Q: The target is a bacterial ferredoxin, with this sequence: MSEEVQAKKIVVDQDICIGCGGCVSVAPDYFELNDEGKSVVIKEYNESDQKLIEEAITACPVQAISLE

The starting binder is a nanobody, with this one: QVQLVESGGGVVQAGGSLRLSCAASGSIAHILYMAWYRQAPGNVRRLVAAIVMDHGNTNYEDSVRGRFTISRDNAENTVSLQMNSLKPEDTAIYYCNVGYIDAYYGRFADSWGQGTQVTVSS

Structure prediction before any mutation:
């Protein structure tokens, strides 16, 4: 269970995403490309994976991914 | 292990054009994207344009849309930025960036060029 006071959520902006595949390559358990070639989230954020998700965010050149 | 070779910067009059080029080499299994960023004095480095190497989808900063064109050459692992109708506000150091799958580890990595100065005089 997450110990965080406020649960964070991974969000991919579908308008900004260009389908580069960087986030999928970094964190394949969390992201996949949909039929439109855009990244979608497939797993709820687990804070034990914070570093991995930050790497996936950085892998996106258009900054389509955030933690809210 | 990945080297980026940038070229094409320089000094140009407002309204002029420049073409930047960047070639990636080294331990690369697959290139995912290539991009150009720029950094003006006193500012953070910001994305100018990006291109997905497999299918060619692009993204442009609003201020360059319609004036700049990013293009790729998959055979040469090269990205180019054609910059037309240049304005003094485009003055910055331009950096090439590549996101790729490393051939040795099979994992995502990225690399940056050393930067090339573009100066647009009024």
């Amino acid at each position: 269970m997450s110990e965080e006071v406020q649960a964070k959520k991974i969000v991919v902006d579908q308008d900004i995403c260009i389908g580069c595949g960087g986030c999928v390559s970094v964190a394949p358990d969390y992201f996949e490309l949909n039929d439109e070639g855009k990244s979608v989230v497939i797993k709820e954020y687990n804070e034990s994976d914070q570093k991995l998700i930050e790497e996936a965010i950085t892998a996106c050149p258009v900054q389509a991914i955030s933690l809210e | 292990q990945v080297q980026l070779v940038e070229s094409g910067g320089g000094v140009v009059q407002a309204g002029g054009s420049l073409r930047l080029s960047c070639a990636a080499s080294g331990s690369i299994a697959h290139i995912l994207y290539m991009a150009w960023y720029r950094q003006a004095p006193g500012n953070v480095r910001r994305l100018v344009a990006a291109i997905v190497m497999d299918h060619g989808n692009t993204n442009y900063e609003d201020s360059v849309r319609g004036r700049f064109t990013i293009s790729r050459d998959n055979a040469e692992n090269t990205v180019s930025l054609q910059m037309n109708s240049l304005k003094p506000e485009d003055t910055a150091i331009y950096y090439c960036n590549v996101g790729y799958i490393d051939a040795y580890y099979g994992r995502f990595a990225d690399s940056w060029g050393q930067g090339t100065q573009v100066t647009v005089s009024s």

Where do they meet?

A: Mainly at the target's loop residues I18, G19, C20, P61 and V62, with G22, V26 and A59 in nearby helices. Numbering runs sequentially along each chain, not by an antibody scheme. All structures and changes in binding here are predictions rather than measurements.

On the binder, Y33 in CDR1 rests against target C20 and P61. In CDR2, V52 covers target I18 through C20, H55 and N57 hydrogen-bond to the backbone of G19 and I18 respectively, and N59 contacts I18 and V62. Framework Y37 bonds to the backbone of target P61, while L47 meets V62. F108 in CDR3 lies across target G22, V26 and A59.

Q: With that as the baseline, what does the first step, V52W+N59Y+F108H, do?

A: It is predicted to diminish binding. The variant cannot be placed reliably, so its contacts are unknown. Tryptophan may be too large where valine fits against target I18, G19 and C20, but any of the three substitutions could be responsible.

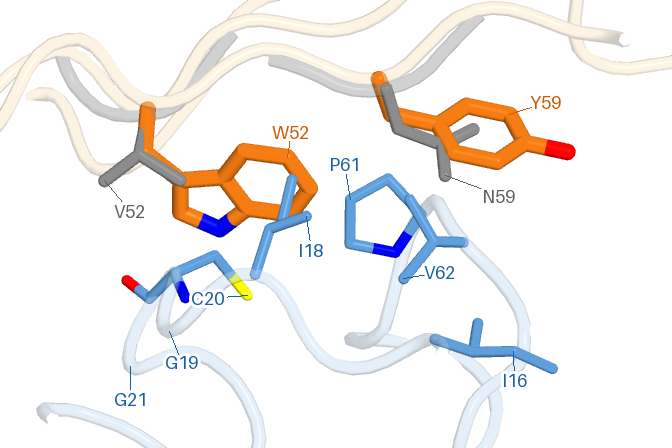
V52W and N59Y are overlaid on the baseline pose near target I18, C20 and V62, with old side chains gray, new ones orange and target residues blue. Only one of the repeated predictions is pictured each time, with dashes for its possible hydrogen bonds; the discussion ignores those that don't recur across predictions.

Q: What about A50F+H55I, both in CDR2?

A: That pair is expected to hurt, and no dependable pose emerges. A50 just grazes target I18 and V62, perhaps leaving too little room for a ring. Isoleucine's side chain also cannot make a hydrogen bond like histidine's to target G19.

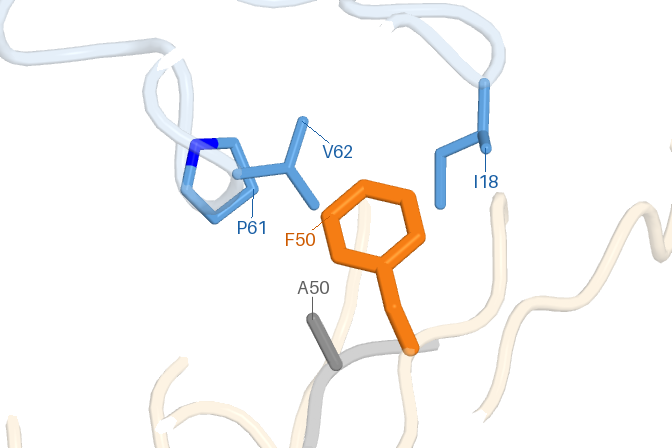
A50F is shown beside target I18, P61 and V62.

Q: And A50T+N57R?

A: Predicted binding is about unchanged, so the baseline stays. Threonine settles against target I18 and P61, and arginine keeps the bond to the I18 backbone while adding one to that of target E36. However, binder Y37 loses its bond to P61, which may offset the gains.

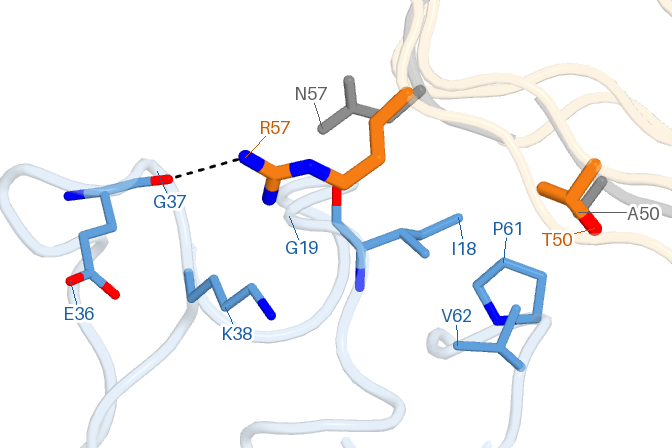
N57R and A50T appear with target I18, E36 and P61.

Q: How does T58I+D110H fare?

A: It is expected neither to help nor to hurt. Binder position 58 only brushes target I18 with either side chain. In CDR3, D110 has no stable contact, and histidine scarcely reaches the target's own T58. Both positions seem peripheral.

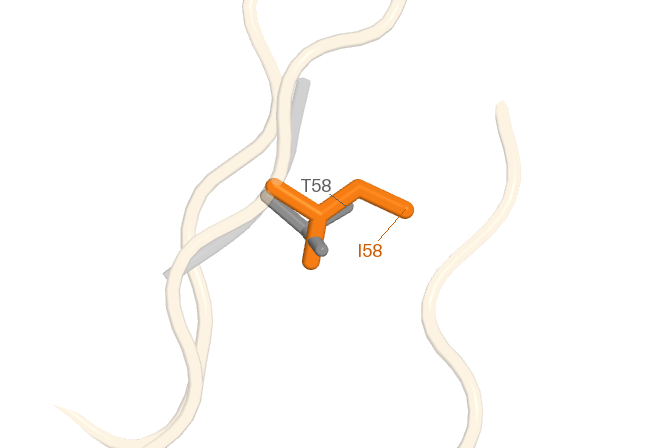
Binder T58I is shown with no target residue near enough to draw.

Q: What happens with Y33R+H55G?

A: Binding is predicted to diminish, with no trustworthy placement of the binder. Arginine puts a flexible, charged chain where a ring lies on target C20 and P61, and glycine removes the side chain that meets target G19. Either could matter.

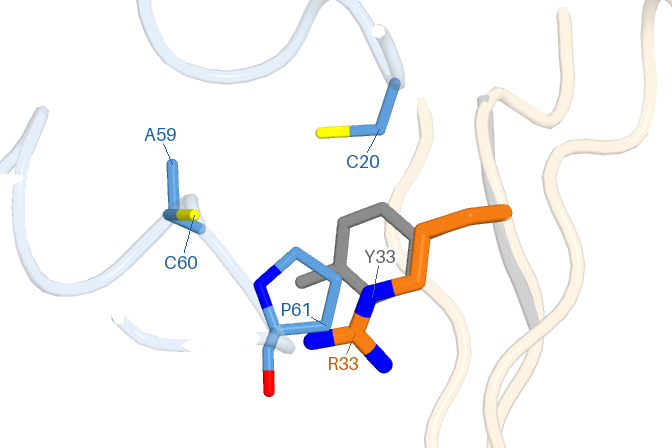
Y33R is overlaid on the baseline pose by target C20, A59, C60 and P61.

Q: What does N57A+T58R do?

A: It leaves predicted binding about level. Alanine gives up the hydrogen bond and most of the contact with target I18, and arginine, like the threonine it replaces, only skims that residue. This suggests the N57 bond is dispensable.

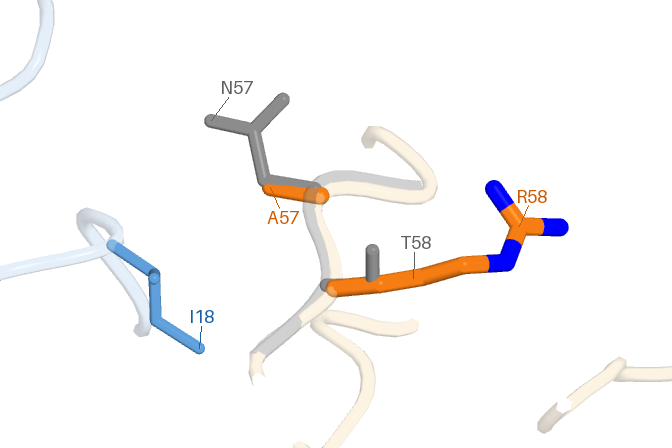
N57A and T58R are shown near target I18.

Q: And H55L alone?

A: Little change in binding is expected. Histidine's bond to the target G19 backbone disappears, and leucine makes only glancing contact with G19 and G37. Since this substitution stands alone, it is cleaner evidence that the bond contributes little.

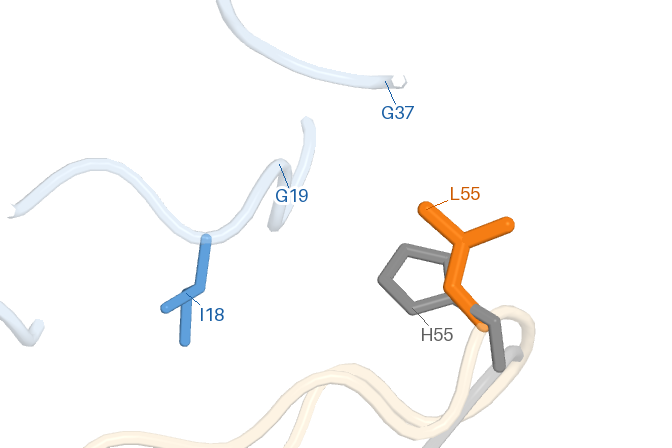
H55L appears beside target I18, G19 and G37.

Q: What comes of Y33D+V52L?

A: This step is predicted to diminish binding, and its pose is uncertain. Aspartate brings a charge to the largely nonpolar surface of target C20 and P61, where shedding water would be costly. Leucine may also crowd the target's I18 to C20 stretch.

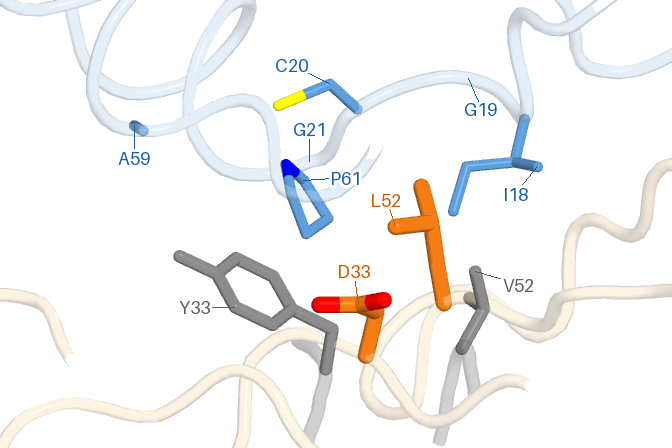
V52L and Y33D are shown with target I18, G19, C20 and P61.

Q: How about V52E+F108Q?

A: It is expected to hurt, leaving the starting design as the baseline. No reliable structure shows why. Both substitutions make a hydrophobic contact polar, one at target I18 through C20 and the other at G22, V26 and A59, where side chains offer little hydrogen bonding in return.

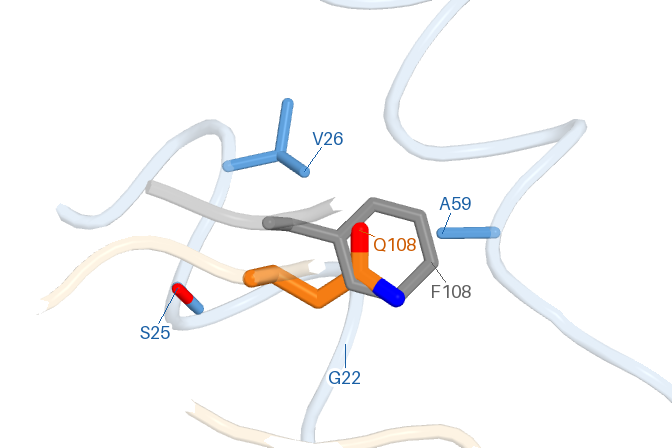
F108Q is shown facing target G22, S25, V26 and A59.

Q: What does V52A+H55P+N59Q do?

A: It is predicted to boost binding greatly, and becomes the baseline. Glutamine, one carbon longer than asparagine, forms hydrogen bonds to the backbone of target D15 and I16 while still touching V62. Alanine retains contact with target I18 and C20 but not G19, and proline makes no lasting contact. The added reach at 59 is a plausible cause, as is an easier fit at 52, but the three substitutions share the credit.

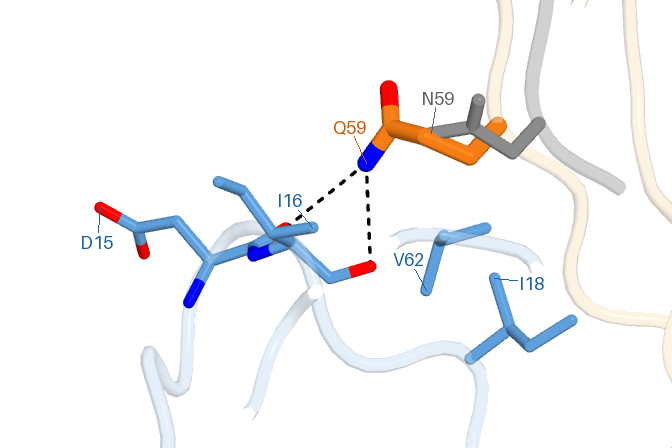
N59Q appears with target D15, I16, I18 and V62.

Q: From there, what about Y33N+D54T?

A: The pair is expected to hurt. Asparagine still meets target C20 and P61, and position 54 stays at the fringe of target G19, so the contacts do not explain the result. Losing tyrosine's broad surface is one possibility.

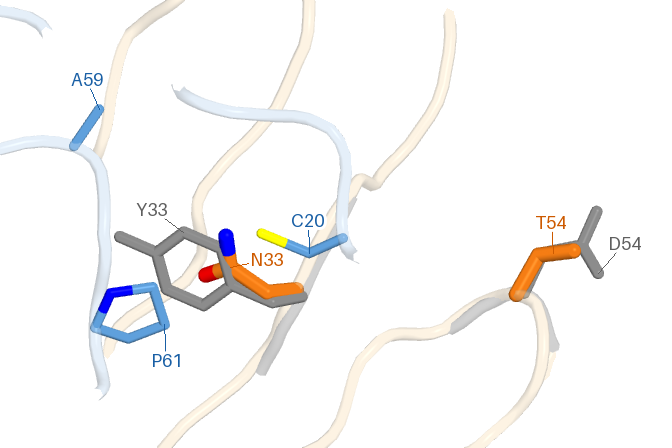
Y33N and D54T are shown with target C20, A59 and P61.

Q: And A50W by itself?

A: Binding is predicted to diminish sharply, and the binder has no convincing pose. In this baseline A50 sits against target P61. With threonine tolerated earlier and phenylalanine part of an unfavorable pair, the likely lesson is that this space takes only small side chains.

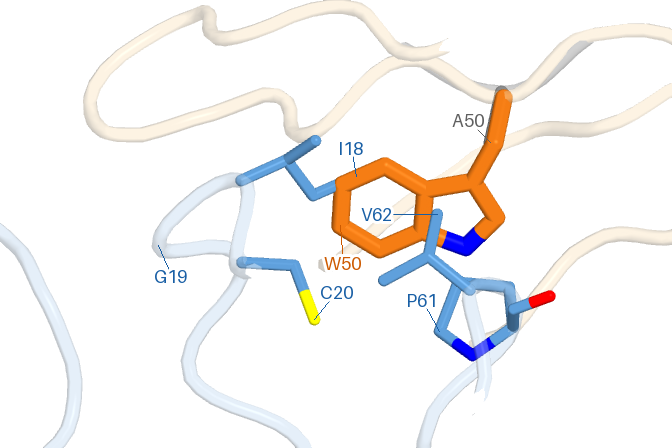
A50W is overlaid on the baseline pose among target I18, C20, P61 and V62.

Q: What is the outcome of Y33M+A35I+I51E?

A: It is expected to hurt badly, with the new contacts unresolved. Besides removing the ring from target C20 and P61, it alters A35, which has no steady partner on the target, and I51, which only grazes target I18. Position 51 usually faces a nanobody's core, so a charge there might disturb the fold.

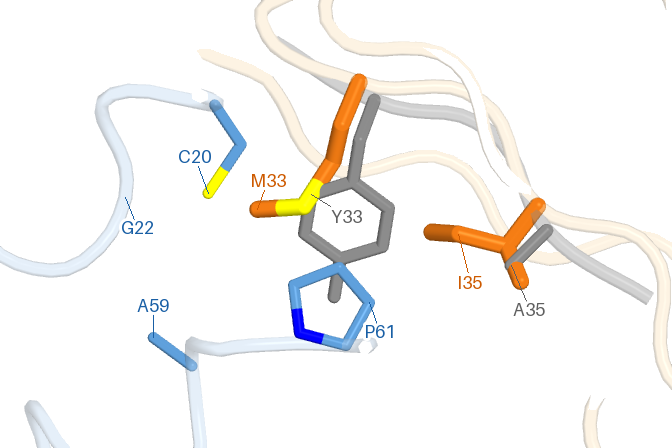
Y33M and A35I appear near target C20, G22, A59 and P61.

Q: And A35I+D54N?

A: This too is predicted to diminish binding steeply, without a credible pose. A35 makes no regular target contact and D54 barely reaches target G19, so lost contacts explain little. A35I features in both of these large drops, hinting that bulk there displaces neighboring binder residues, though it never appears alone.

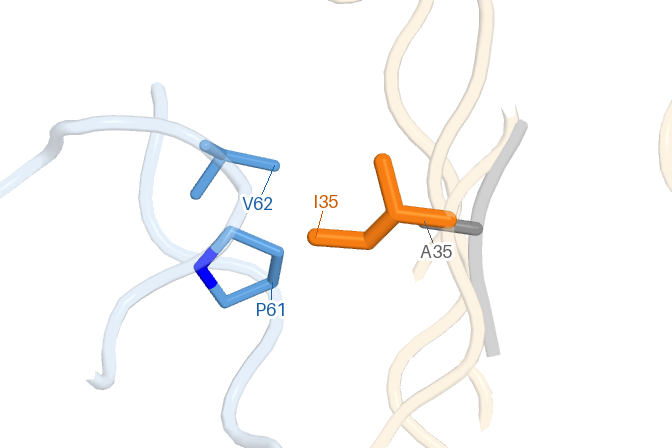
A35I is overlaid on the baseline pose near target P61 and V62.

Q: How does Y33H+D54Y+F108L turn out?

A: It is expected to hurt. Histidine keeps target P61 but loses C20, and leucine keeps target G22 but loses V26 and A59. Position 54 remains marginal at G19. Binder L32 gains contact with target C20, apparently too little to compensate for shrinking two aromatic side chains.

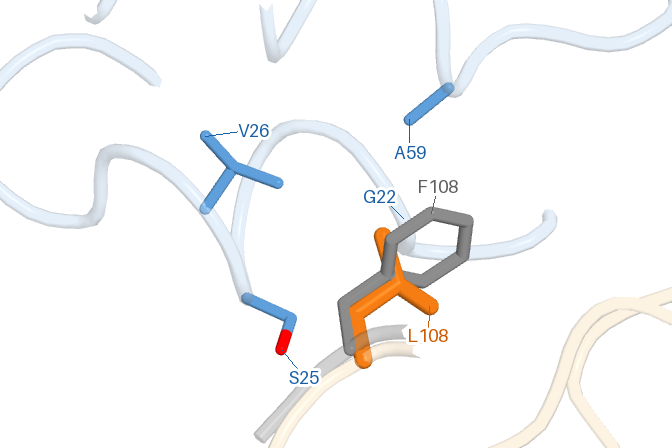
F108L is shown against target G22, S25, V26 and A59.

Q: What about L32F, in CDR1?

A: That substitution is predicted to boost binding and joins the baseline. Leucine only skims target C20, G21, G22 and S25, whereas phenylalanine lies against them all. Glycines leave the backbone exposed, which probably suits a flat ring. With nothing else changed, the gain belongs to L32F.

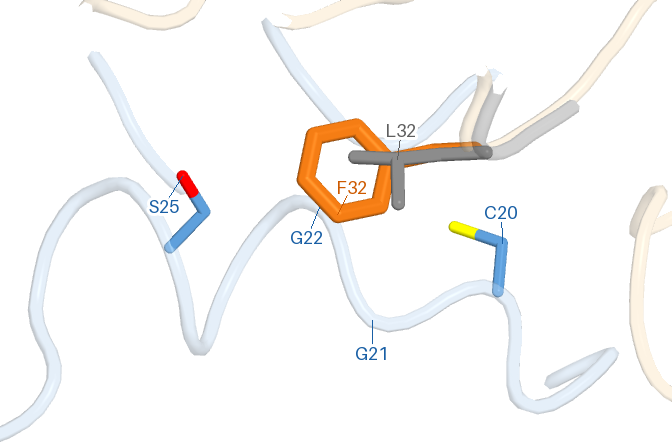
L32F appears alongside target C20, G21, G22 and S25.

Q: What does A52W+D54P do?

A: It is expected to hurt severely, and the complex cannot be modelled with confidence. Alanine fits against target I18 and C20, where tryptophan would probably collide. Position 54 hardly touches target G19, but proline there could also distort CDR2.

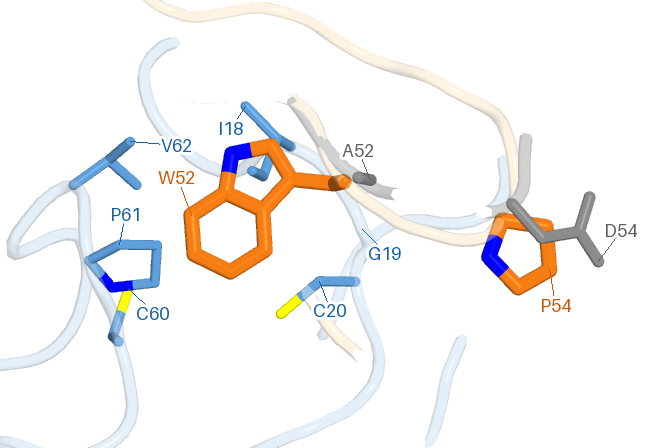
A52W and D54P are overlaid on the baseline pose by target I18, G19, C20 and P61.

Q: And P55L+I101N?

A: Together they are expected to help, and both are kept. Proline only brushes target I18 and G19 in this baseline, while leucine rests on G19 and G37. In CDR3, asparagine turns a faint contact with target S25 into a hydrogen bond. Either may contribute, although leucine at 55 is no improvement over histidine in the starting design.

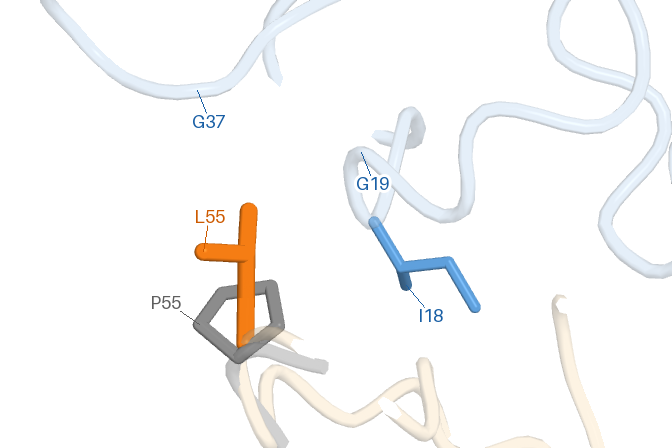
P55L is shown with target I18, G19 and G37.

Q: Which design comes out best overall?

A: The one carrying L32F+V52A+H55L+N59Q+I101N. It is predicted to bind far better than the start, with a confidently modelled interface. Its sequence is: QVQLVESGGGVVQAGGSLRLSCAASGSIAHIFYMAWYRQAPGNVRRLVAAIAMDLGNTQYEDSVRGRFTISRDNAENTVSLQMNSLKPEDTAIYYCNVGYNDAYYGRFADSWGQGTQVTVSS

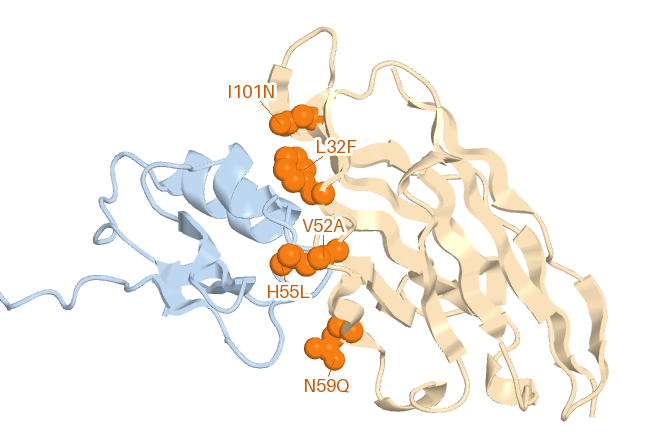
The whole final complex has the target in pale blue and the binder in pale orange, with side chains that differ from the start as orange spheres.

Q: So what does this target want from a binder?

A: The predictions favor aromatic rings over its small, mostly nonpolar residues: binder F32 on target C20 through G22 and S25, Y33 on C20 and P61, and F108 on G22, V26 and A59. Every step replacing Y33 or F108 is expected to hurt, though always alongside other substitutions. Small side chains suit binder positions 50 and 52, close to target P61, I18 and C20.

Around that center, the favored design uses neutral hydrogen-bonding groups: Q59 to the backbone of target D15 and I16, Y37 to that of P61, and N101 to S25. Binder L47 and L55 add nonpolar contact, while positions 57, 58 and 110 seem tolerant.

The clearest thing to avoid is bulk at binder position 50. On the weaker evidence of combined substitutions, the predictions also disfavor bulk at 35 and 52, charge at 33, 51 and 52, and smaller or more polar replacements for Y33 and F108.